# Nanobody substitutions against a MIP18 family-like protein

The target was a MIP18 family-like domain-containing protein from Furfurilactobacillus.

Target sequence: MDELDQVSIYNSTITRVMECLSHVVDPELGVDVINLGLIYDVKINDRNCDIEMTLTNMGCPCANELVANVKRVVRTLYELDNVTVNLVSTPVWTRERMTRIARISLGV

Starting nanobody, numbered sequentially along the chain: QVQLQESGGGLVQAGGSLRLSCAASGRTFAAKGMGWFRQAPGKEREFVATILPIGGITYYTDSVKGRFTISRDNAKNTVYLQMNSLKPDDTAVYYCAASRLINGDSPDPSDYAYWGQGTQVTVSS

Modelled complex:
Amino acid sequence: MDELDQVSIYNSTITRVMECLSHVVDPELGVDVINLGLIYDVKINDRNCDIEMTLTNMGCPCANELVANVKRVVRTLYELDNVTVNLVSTPVWTRERMTRIARISLGV
Amino acid sequence: QVQLQESGGGLVQAGGSLRLSCAASGRTFAAKGMGWFRQAPGKEREFVATILPIGGITYYTDSVKGRFTISRDNAKNTVYLQMNSLKPDDTAVYYCAASRLINGDSPDPSDYAYWGQGTQVTVSS
């Protein structure tokens, strides 16, 4: 398998992970974690997916449920055996991380 | 390290069309927002269009809406700009850019960490 095929497979898997994550909604804001900018990094090594994420408020009681939902949706991908989510407090989340669409949605 | 290379620029008559391509190297571009910017001589670099990594969600500066279409092929790590109904005011060097952030869609050039070297588009009247 040449290097271009490996990059194409990696990018396709990342796209599918991002699609899964777009269905995980923050219960307080009603916006998905991708559009809120809560996902800081996604890395795939072999069949292991490592996700770095934060919360809009680190004191939110929803943290455990949100992390569990992130793991659950990404684990549905046949390309992956393991999914790890690392919840981080730095860098601190700010509204600047939201997509333009998310800002419009919340402004209505 | 990420490298971006634009192609497809050239000279075209007003009303004509061009299609720009931006080839990206490296992994993780599928998760990044991508944009096109342009810079005319003596002017600051200005926003043209962005596309989010998933969902086909795009945003355009007003002067190009309805004429330009941004698209991407994540598997090929490539972004495109289809430019129709070109006007002399569209004359500029066009740059492809990748956001610093996962899913970034900012019109502000300072939010982009990776830039191509640009491709010249010249529209004659």
């Amino acid at each position: 398998m040449d290097e271009l095929d490996q990059v194409s497979i990696y990018n396709s898997t990342i796209t599918r992970v991002m699609e899964c994550l777009s269905h995980v909604v923050d219960p307080e804001l009603g916006v998905d974690v991708i559009n809120l900018g809560l996902i800081y990094d996604v890395k795939i090594n072999d069949r292991n997916c490592d996700i770095e994420m934060t919360l809009t408020n680190m004191g939110c009681p929803c943290a455990n449920e949100l992390v569990a939902n992130v793991k659950r949706v990404v684990r549905t991908l046949y390309e992956l055996d393991n999914v790890t989510v690392n919840l981080v407090s730095t860098p601190v989340w700010t509204r600047e991380r939201m997509t333009r669409i998310a800002r419009i949605s919340l402004g209505v | 390290q990420v490298q971006l290379q634009e192609s497809g620029g050239g000279l075209v008559q007003a009303g004509g069309s061009l299609r720009l391509s931006c080839a990206a190297s490296g992994r993780t571009f599928a998760a990044k927002g991508m944009g096109w910017f342009r810079q005319a001589p003596g002017k600051e670099r200005e926003f043209v269009a962005t596309i989010l990594p998933i969902g086909g969600i795009t945003y355009y500066t007003d002067s190009v809406k309805g004429r330009f279409t941004i698209s991407r092929d994540n598997a090929k790590n490539t972004v495109y700009l289809q430019m129709n109904s070109l006007k002399p005011d569209d004359t500029a060097v066009y740059y492809c850019a990748a956001s610093r952030l996962i899913n970034g869609d900012s019109p502000d050039p300072s939010d982009y960490a990776y830039w191509g070297q640009g491709t010249q588009v010249t529209v004659s009247s």

All structures and outcomes described here were computed, and none was measured in an experiment.

## The binding loops across the target's face

The first trial made N103D in CDR3, where the binder's Asn103 lay against the target's Ile34 and hydrogen-bonded to its backbone. It ranked worse than the starting design. Aspartate stayed against Ile34 but lost the bond, probably because it lacks the amide hydrogens that asparagine can donate to a backbone carbonyl.

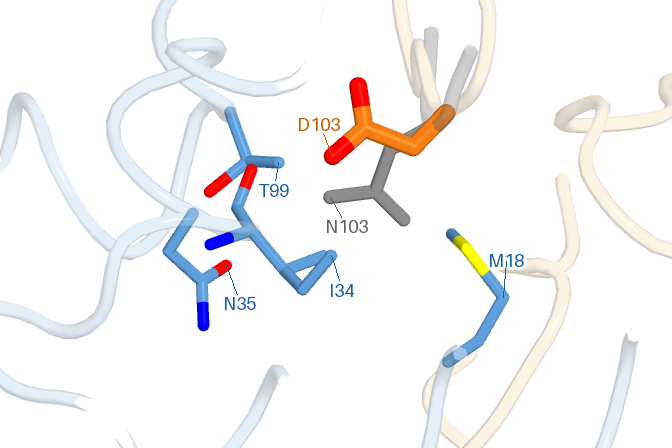
N103D, with the old side chain in gray, the new one in orange, and target residues Met18, Ile34, Asn35 and Thr99 in blue. Each close-up shows one of several predicted models, with close polar atoms joined by dashes; the text follows the consensus of the predictions, so the two can differ.

Trial 2 applied R27K/T28G/I57Y to the starting design. In CDR1, Arg27 rested on the target's Tyr10 and Thr28 grazed it, while Ile57 in CDR2 met the target's Ile101. The result scored above the start and became the best design so far. Lys27 and Tyr57 kept the same partners, Gly28 brushed the target's Asn11, and framework Asn74 lost its hydrogen bond to the target's Thr15. A more flexible CDR1 or a broader side chain against Ile101 may have helped, but the trial could not separate them.

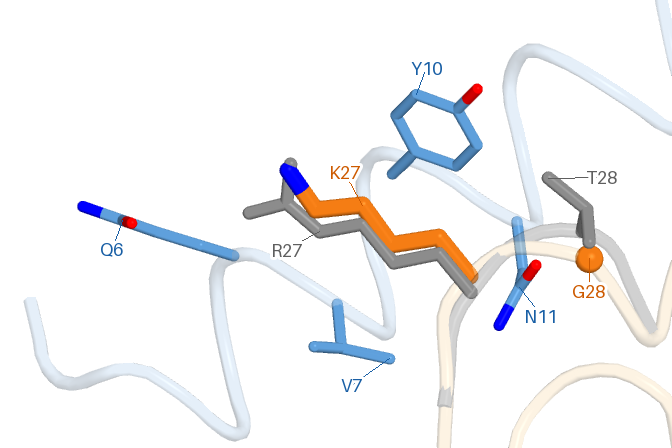
R27K and T28G near target residues Val7, Tyr10 and Asn11.

Trial 3 tested Y57K/Y59Q/I102S. The binder's Tyr57 and Tyr59 contacted the target's Ile101 and Arg100, respectively, and its Ile102 sat against Met18, Ile39 and Asp41. The predicted loss was large. Lys57 still reached Ile101, but Gln59 hardly met Arg100, and Ser102 only skimmed Ile39 and Tyr40. Giving up so much nonpolar surface at once was the likely cause.

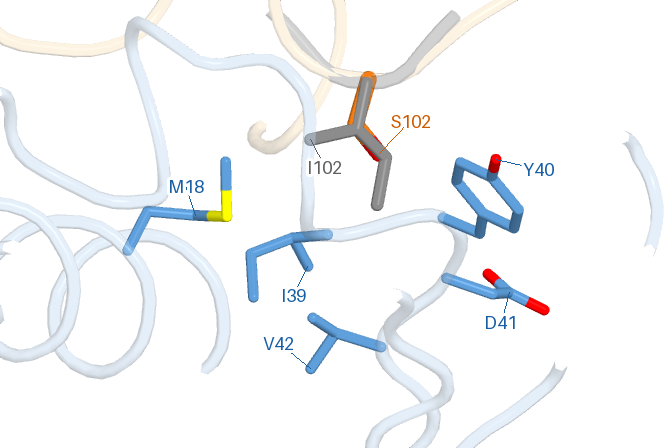
I102S with target residues Met18 and Ile39 to Val42.

K27N/G28Y, in trial 4, replaced the lysine lying on the target's Tyr10 and the glycine brushing Asn11. It ranked below the best design so far. Asn27 had no stable partner, while Tyr28 reached the target's Lys43. That contact apparently did not make up for losing a long side chain on Tyr10, the glycine's flexibility, or both.

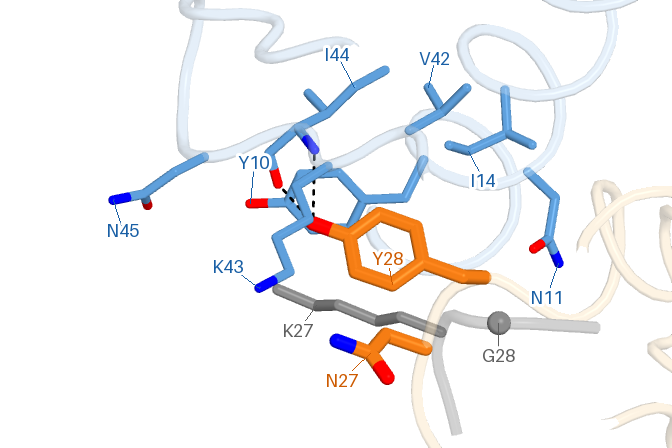
K27N and G28Y near target residues Tyr10, Asn11 and Lys43.

Trial 5 made Y59E/D105T. The binder's Tyr59 leaned on the target's Arg100, and its Asp105 touched Thr99 and hydrogen-bonded to the Arg100 backbone. This variant was predicted to bind worse. Glu59 stayed against Arg100 without forming a salt bridge, and Thr105 merely grazed the target's Glu96. The binder's Tyr57 took over the Thr99 contact and the backbone bond, but this seemed an incomplete replacement.

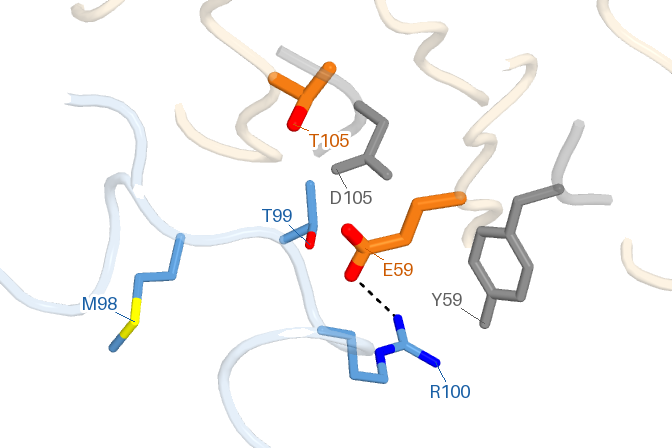
Y59E and D105T beside target residues Met98, Thr99 and Arg100.

Trial 6 combined G28F/I102L/N103Q. Gly28 had been at the edge of the target's Asn11, Ile102 on Met18, Ile39 and Asp41, and Asn103 on Met18 and Ile34. The combination was inferior by the score. Phe28 made only glancing contact with Tyr10 and Val42, Leu102 lost Asp41, and Gln103 kept its partners. A poorer fit of leucine or a poorly buried phenylalanine could have accounted for it.

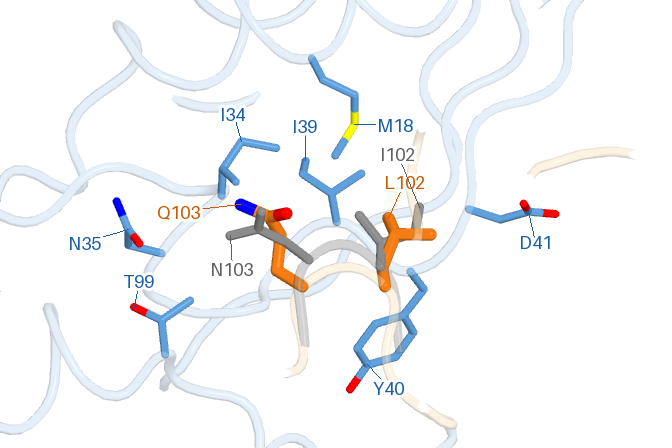
I102L and N103Q with target residues Met18, Ile34, Ile39 and Asp41.

## The helix bearing Asn11 and Met18, and its surroundings

In trial 7, A31F replaced a CDR1 alanine that sat on the target's Met18. It scored below the best design so far. Phe31 touched Ile14 as well as Met18, but the framework's hydrogen bonding to the target's Asn11 moved from Asn77 to the backbone of Ala75. The ring may have been too bulky to let the binder settle against the helix as before.

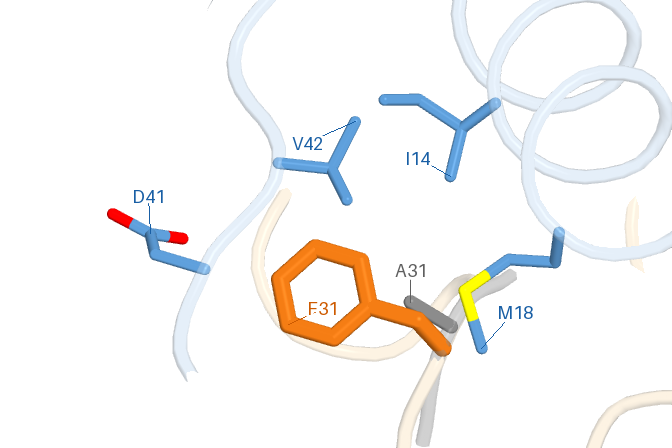
A31F among target residues Ile14, Met18, Asp41 and Val42.

Trial 8 introduced G28R/Y59I/I102L, changing the glycine near the target's Asn11, the tyrosine on Arg100 and the isoleucine on Met18, Ile39 and Asp41. It ranked far worse. Arg28 lay on Tyr10 and formed a salt bridge with Asp41, and Ile59 kept Arg100, but Leu102 exchanged Met18 for Tyr40. The salt bridge did not rescue the design, and the share of each substitution in the loss was unclear.

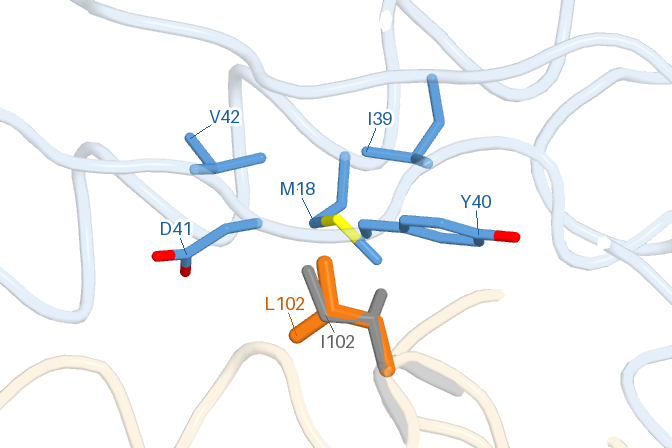
I102L beside target residues Met18, Ile39, Tyr40 and Asp41.

Trial 9 was F29R/L52D. The binder's Phe29 just reached the target's Asn11, and its Leu52 rested on Thr99. The pair was predicted to bind much worse. Arg29 met Asn11 more fully, but Asp52 had no lasting target contact, and the binder's Ala30 and Ala31 came away from Ile14 and Met18. Phenylalanine at this position often supports CDR1 from within, so the charged replacements may have disturbed both the loop's shape and the Thr99 contact.

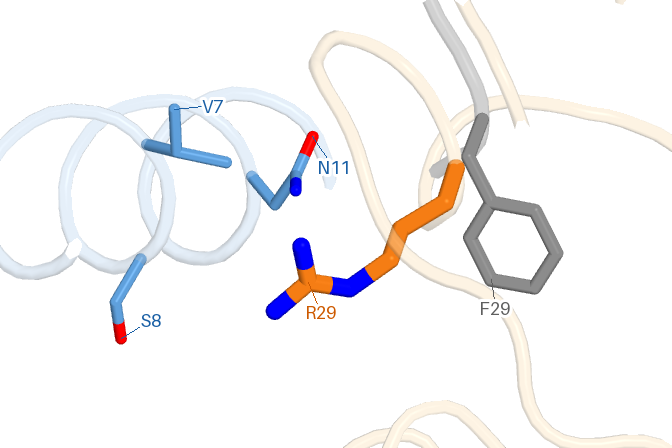
F29R near target residues Val7, Ser8 and Asn11.

Trial 10 made L101P in CDR3, where the leucine contacted the target's Arg97. It gave a predicted gain and was carried forward in the best design so far. Pro101 had no consistent contact with the target, so direct contacts did not explain the result. Proline restricts the backbone and may have held the neighbouring Ile102 and Asn103 in a suitable shape.

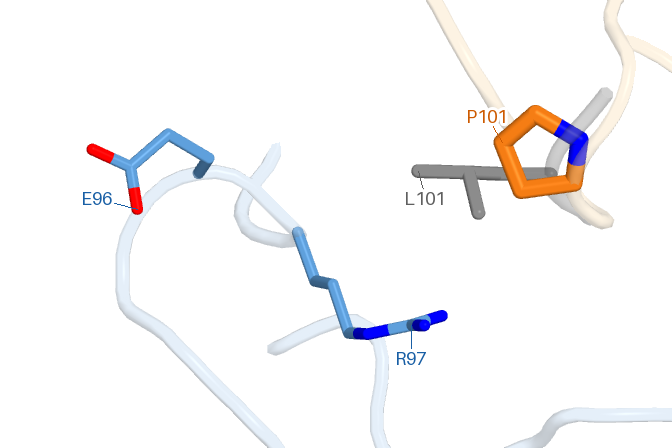
L101P near target residues Glu96 and Arg97.

Trial 11 tried A31I/I54F. The binder's Ala31 and Ile54 both touched the target's Met18, and Ile54 also reached Glu19. The variant scored far below the best design so far. Ile31 spread over Ile14, Met18 and Val42, Phe54 lost Glu19, and the whole binder shifted. New salt bridges appeared, but the backbone hydrogen bonds from Gly28 and Phe29 to the target's Asn11 were lost. Extra bulk around Met18 probably pushed CDR1 out of place.

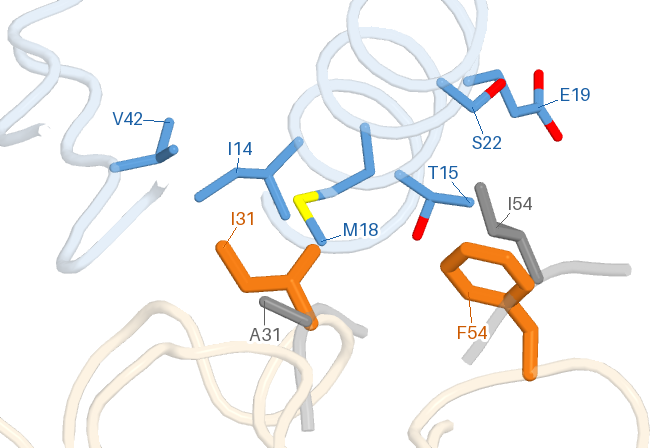
A31I and I54F around target residues Ile14, Met18, Glu19 and Val42.

Trial 12 combined K27R/G28T/A31I. Lys27 lay on the target's Tyr10, Gly28 now hydrogen-bonded to Asn11 through its backbone, and Ala31 met Met18. The combination was far inferior by the score. Arg27 and Ile31 kept those partners, but Thr28 left the target and the binder's Phe29 also lost its bond to Asn11. Larger side chains again seemed to unseat the loop.

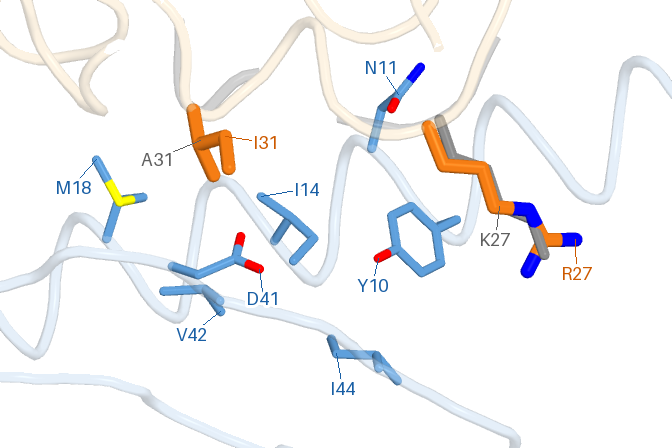
K27R and A31I with target residues Tyr10, Asn11, Ile14 and Met18.

## CDR3 at the strand and the Thr99 loop

Trial 13 made I102N alone, replacing the side chain that lay against the target's Met18 and the strand residues Tyr40, Asp41 and Val42. It ranked much worse. Asn102 contacted only the target's Gly37, and the binder's Asn103 lost Met18 and Ile34. This largely nonpolar patch apparently needed a hydrophobic side chain to anchor CDR3, and the leucine variants hinted that shape mattered too.

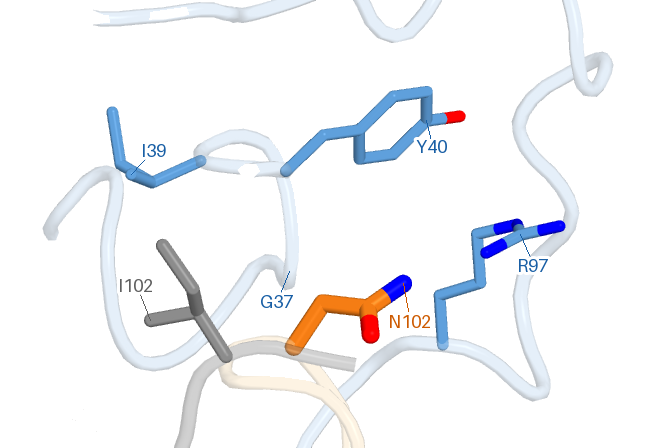
I102N with target residues Gly37, Ile39, Tyr40 and Arg97, the old binder overlaid on the new pose.

D105N, in trial 14, changed the aspartate that touched the target's Thr99 and bonded to the backbone of Arg100. The predicted loss was large. Asn105 lost the bond and scarcely reached Thr99, while the binder's Ala31 and Asn103 both left Met18. Arg100 lies near the start of a helix, where exposed backbone NH groups suit a negative charge, which neither asparagine nor the earlier threonine could supply. That may explain why so small a change cost so much.

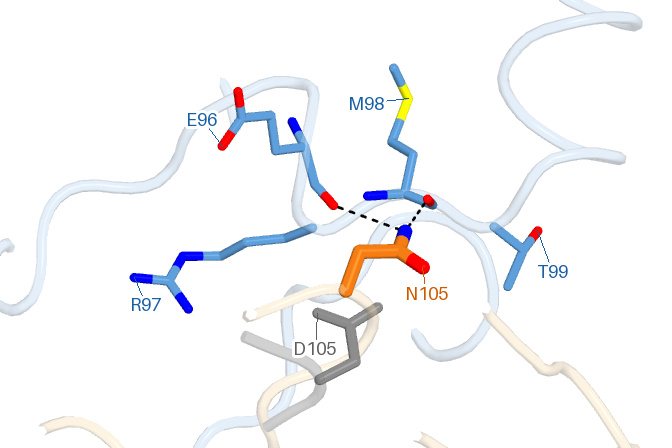
D105N with target residues Glu96 to Thr99, the old binder overlaid on the new pose.

## The CDR1 backbone at Asn11

Trial 15 tested G28T by itself, at the glycine whose backbone bonded to the target's Asn11. It was predicted to bind worse. Thr28 made no stable target contact, although the binder's Asn74 regained its bond to Thr15. Glycine probably allowed a close approach or backbone shape that larger residues did not, which suggested it had contributed to the gain in trial 2.

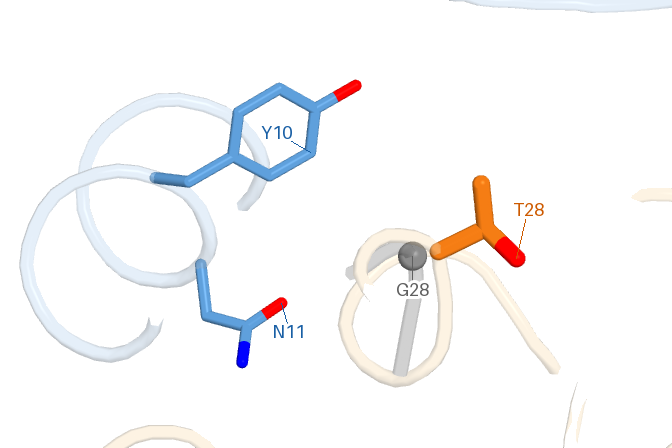
G28T beside target residues Tyr10 and Asn11.

Trial 16 made G26F/A30G. The backbone of Gly26 hydrogen-bonded to the target's Asn11, and Ala30 pressed against Asn11 and Ile14. The pair ranked better and became the best design so far. Phe26 kept the backbone bond, while Gly30 only skimmed Ile14, Thr15 and Met18. The contacts gave no clear explanation, though removing the methyl group may have eased the loop against the helix.

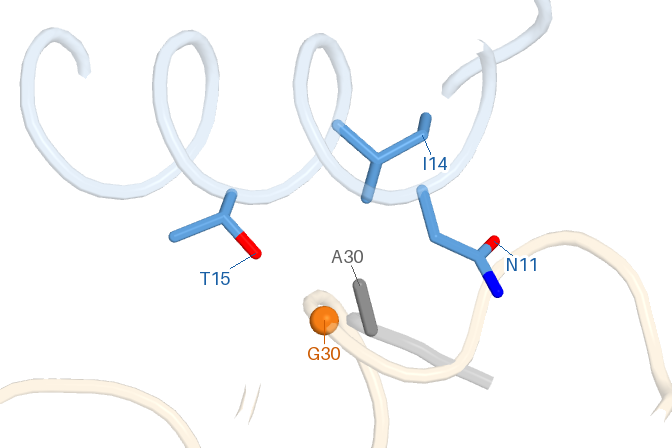
A30G beside target residues Asn11, Ile14 and Thr15.

Trial 17 applied G28D/G30A to the glycine bonded to the target's Asn11 and the glycine skimming Ile14, Thr15 and Met18. It scored far below the best design so far. Ala30 regained its contacts and made a backbone bond to Asn11, but Phe26 lost its own, and Asp28 came close to the target's Asp41. Repulsion between these like charges probably added to the cost of replacing the glycines.

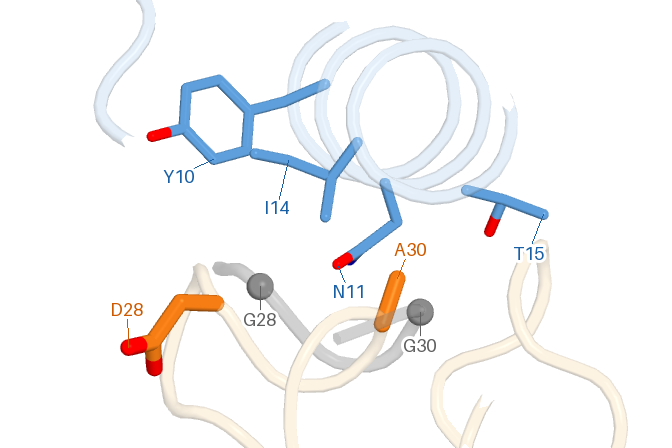
G28D and G30A near target residues Tyr10, Asn11, Ile14 and Thr15.

## The resulting design and the target's preferences

The best design overall came from trial 16 and carried G26F/R27K/T28G/A30G/I57Y/L101P. It ranked far better than the start, and its interface was predicted with confidence.

Final nanobody: QVQLQESGGGLVQAGGSLRLSCAASFKGFGAKGMGWFRQAPGKEREFVATILPIGGYTYYTDSVKGRFTISRDNAKNTVYLQMNSLKPDDTAVYYCAASRPINGDSPDPSDYAYWGQGTQVTVSS

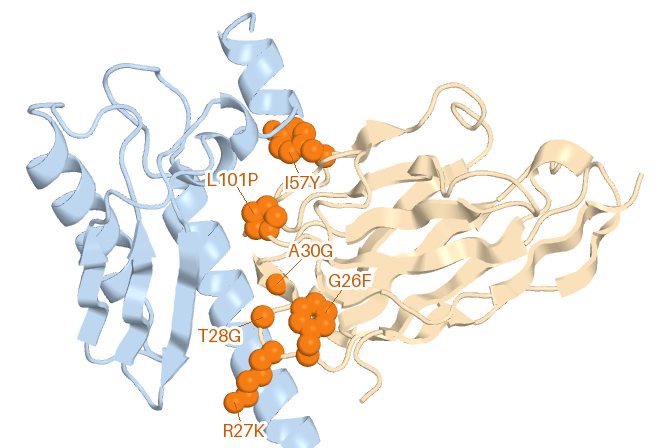
The final complex, with the target in pale blue, the binder in pale orange and the side chains that differ from the start as orange spheres.

Along the target's first helix, the predictions favored a close-fitting CDR1, with the backbone of binder residues 26, 28 and 29 bonding to Asn11, supported by framework Asn77. They favored glycine at 28 and a small alanine at 31 against Met18. Phe26 and Gly30 were supported only as a pair, and a long side chain at 27 covered Tyr10.

In CDR3, the predictions favored isoleucine at 102 against the target's Met18 and Tyr40 to Val42, asparagine at 103 for the Ile34 backbone, and aspartate at 105 for the Arg100 backbone. Proline was preferred at 101 despite making no steady contact. The binder's Leu52, Ile54, Tyr57 and Tyr59 supplied nonpolar or aromatic surface for the target's Thr99, Met18, Ile101 and Arg100, respectively, though none was tested alone.

The predictions disfavored added bulk at binder positions 28 and 31, polar residues at 102, a negative charge at 103 and loss of the charge at 105. An acidic side chain near the target's Asp41 also looked unfavorable, and new salt bridges did not make up for disturbing the close fit around Asn11 and Met18.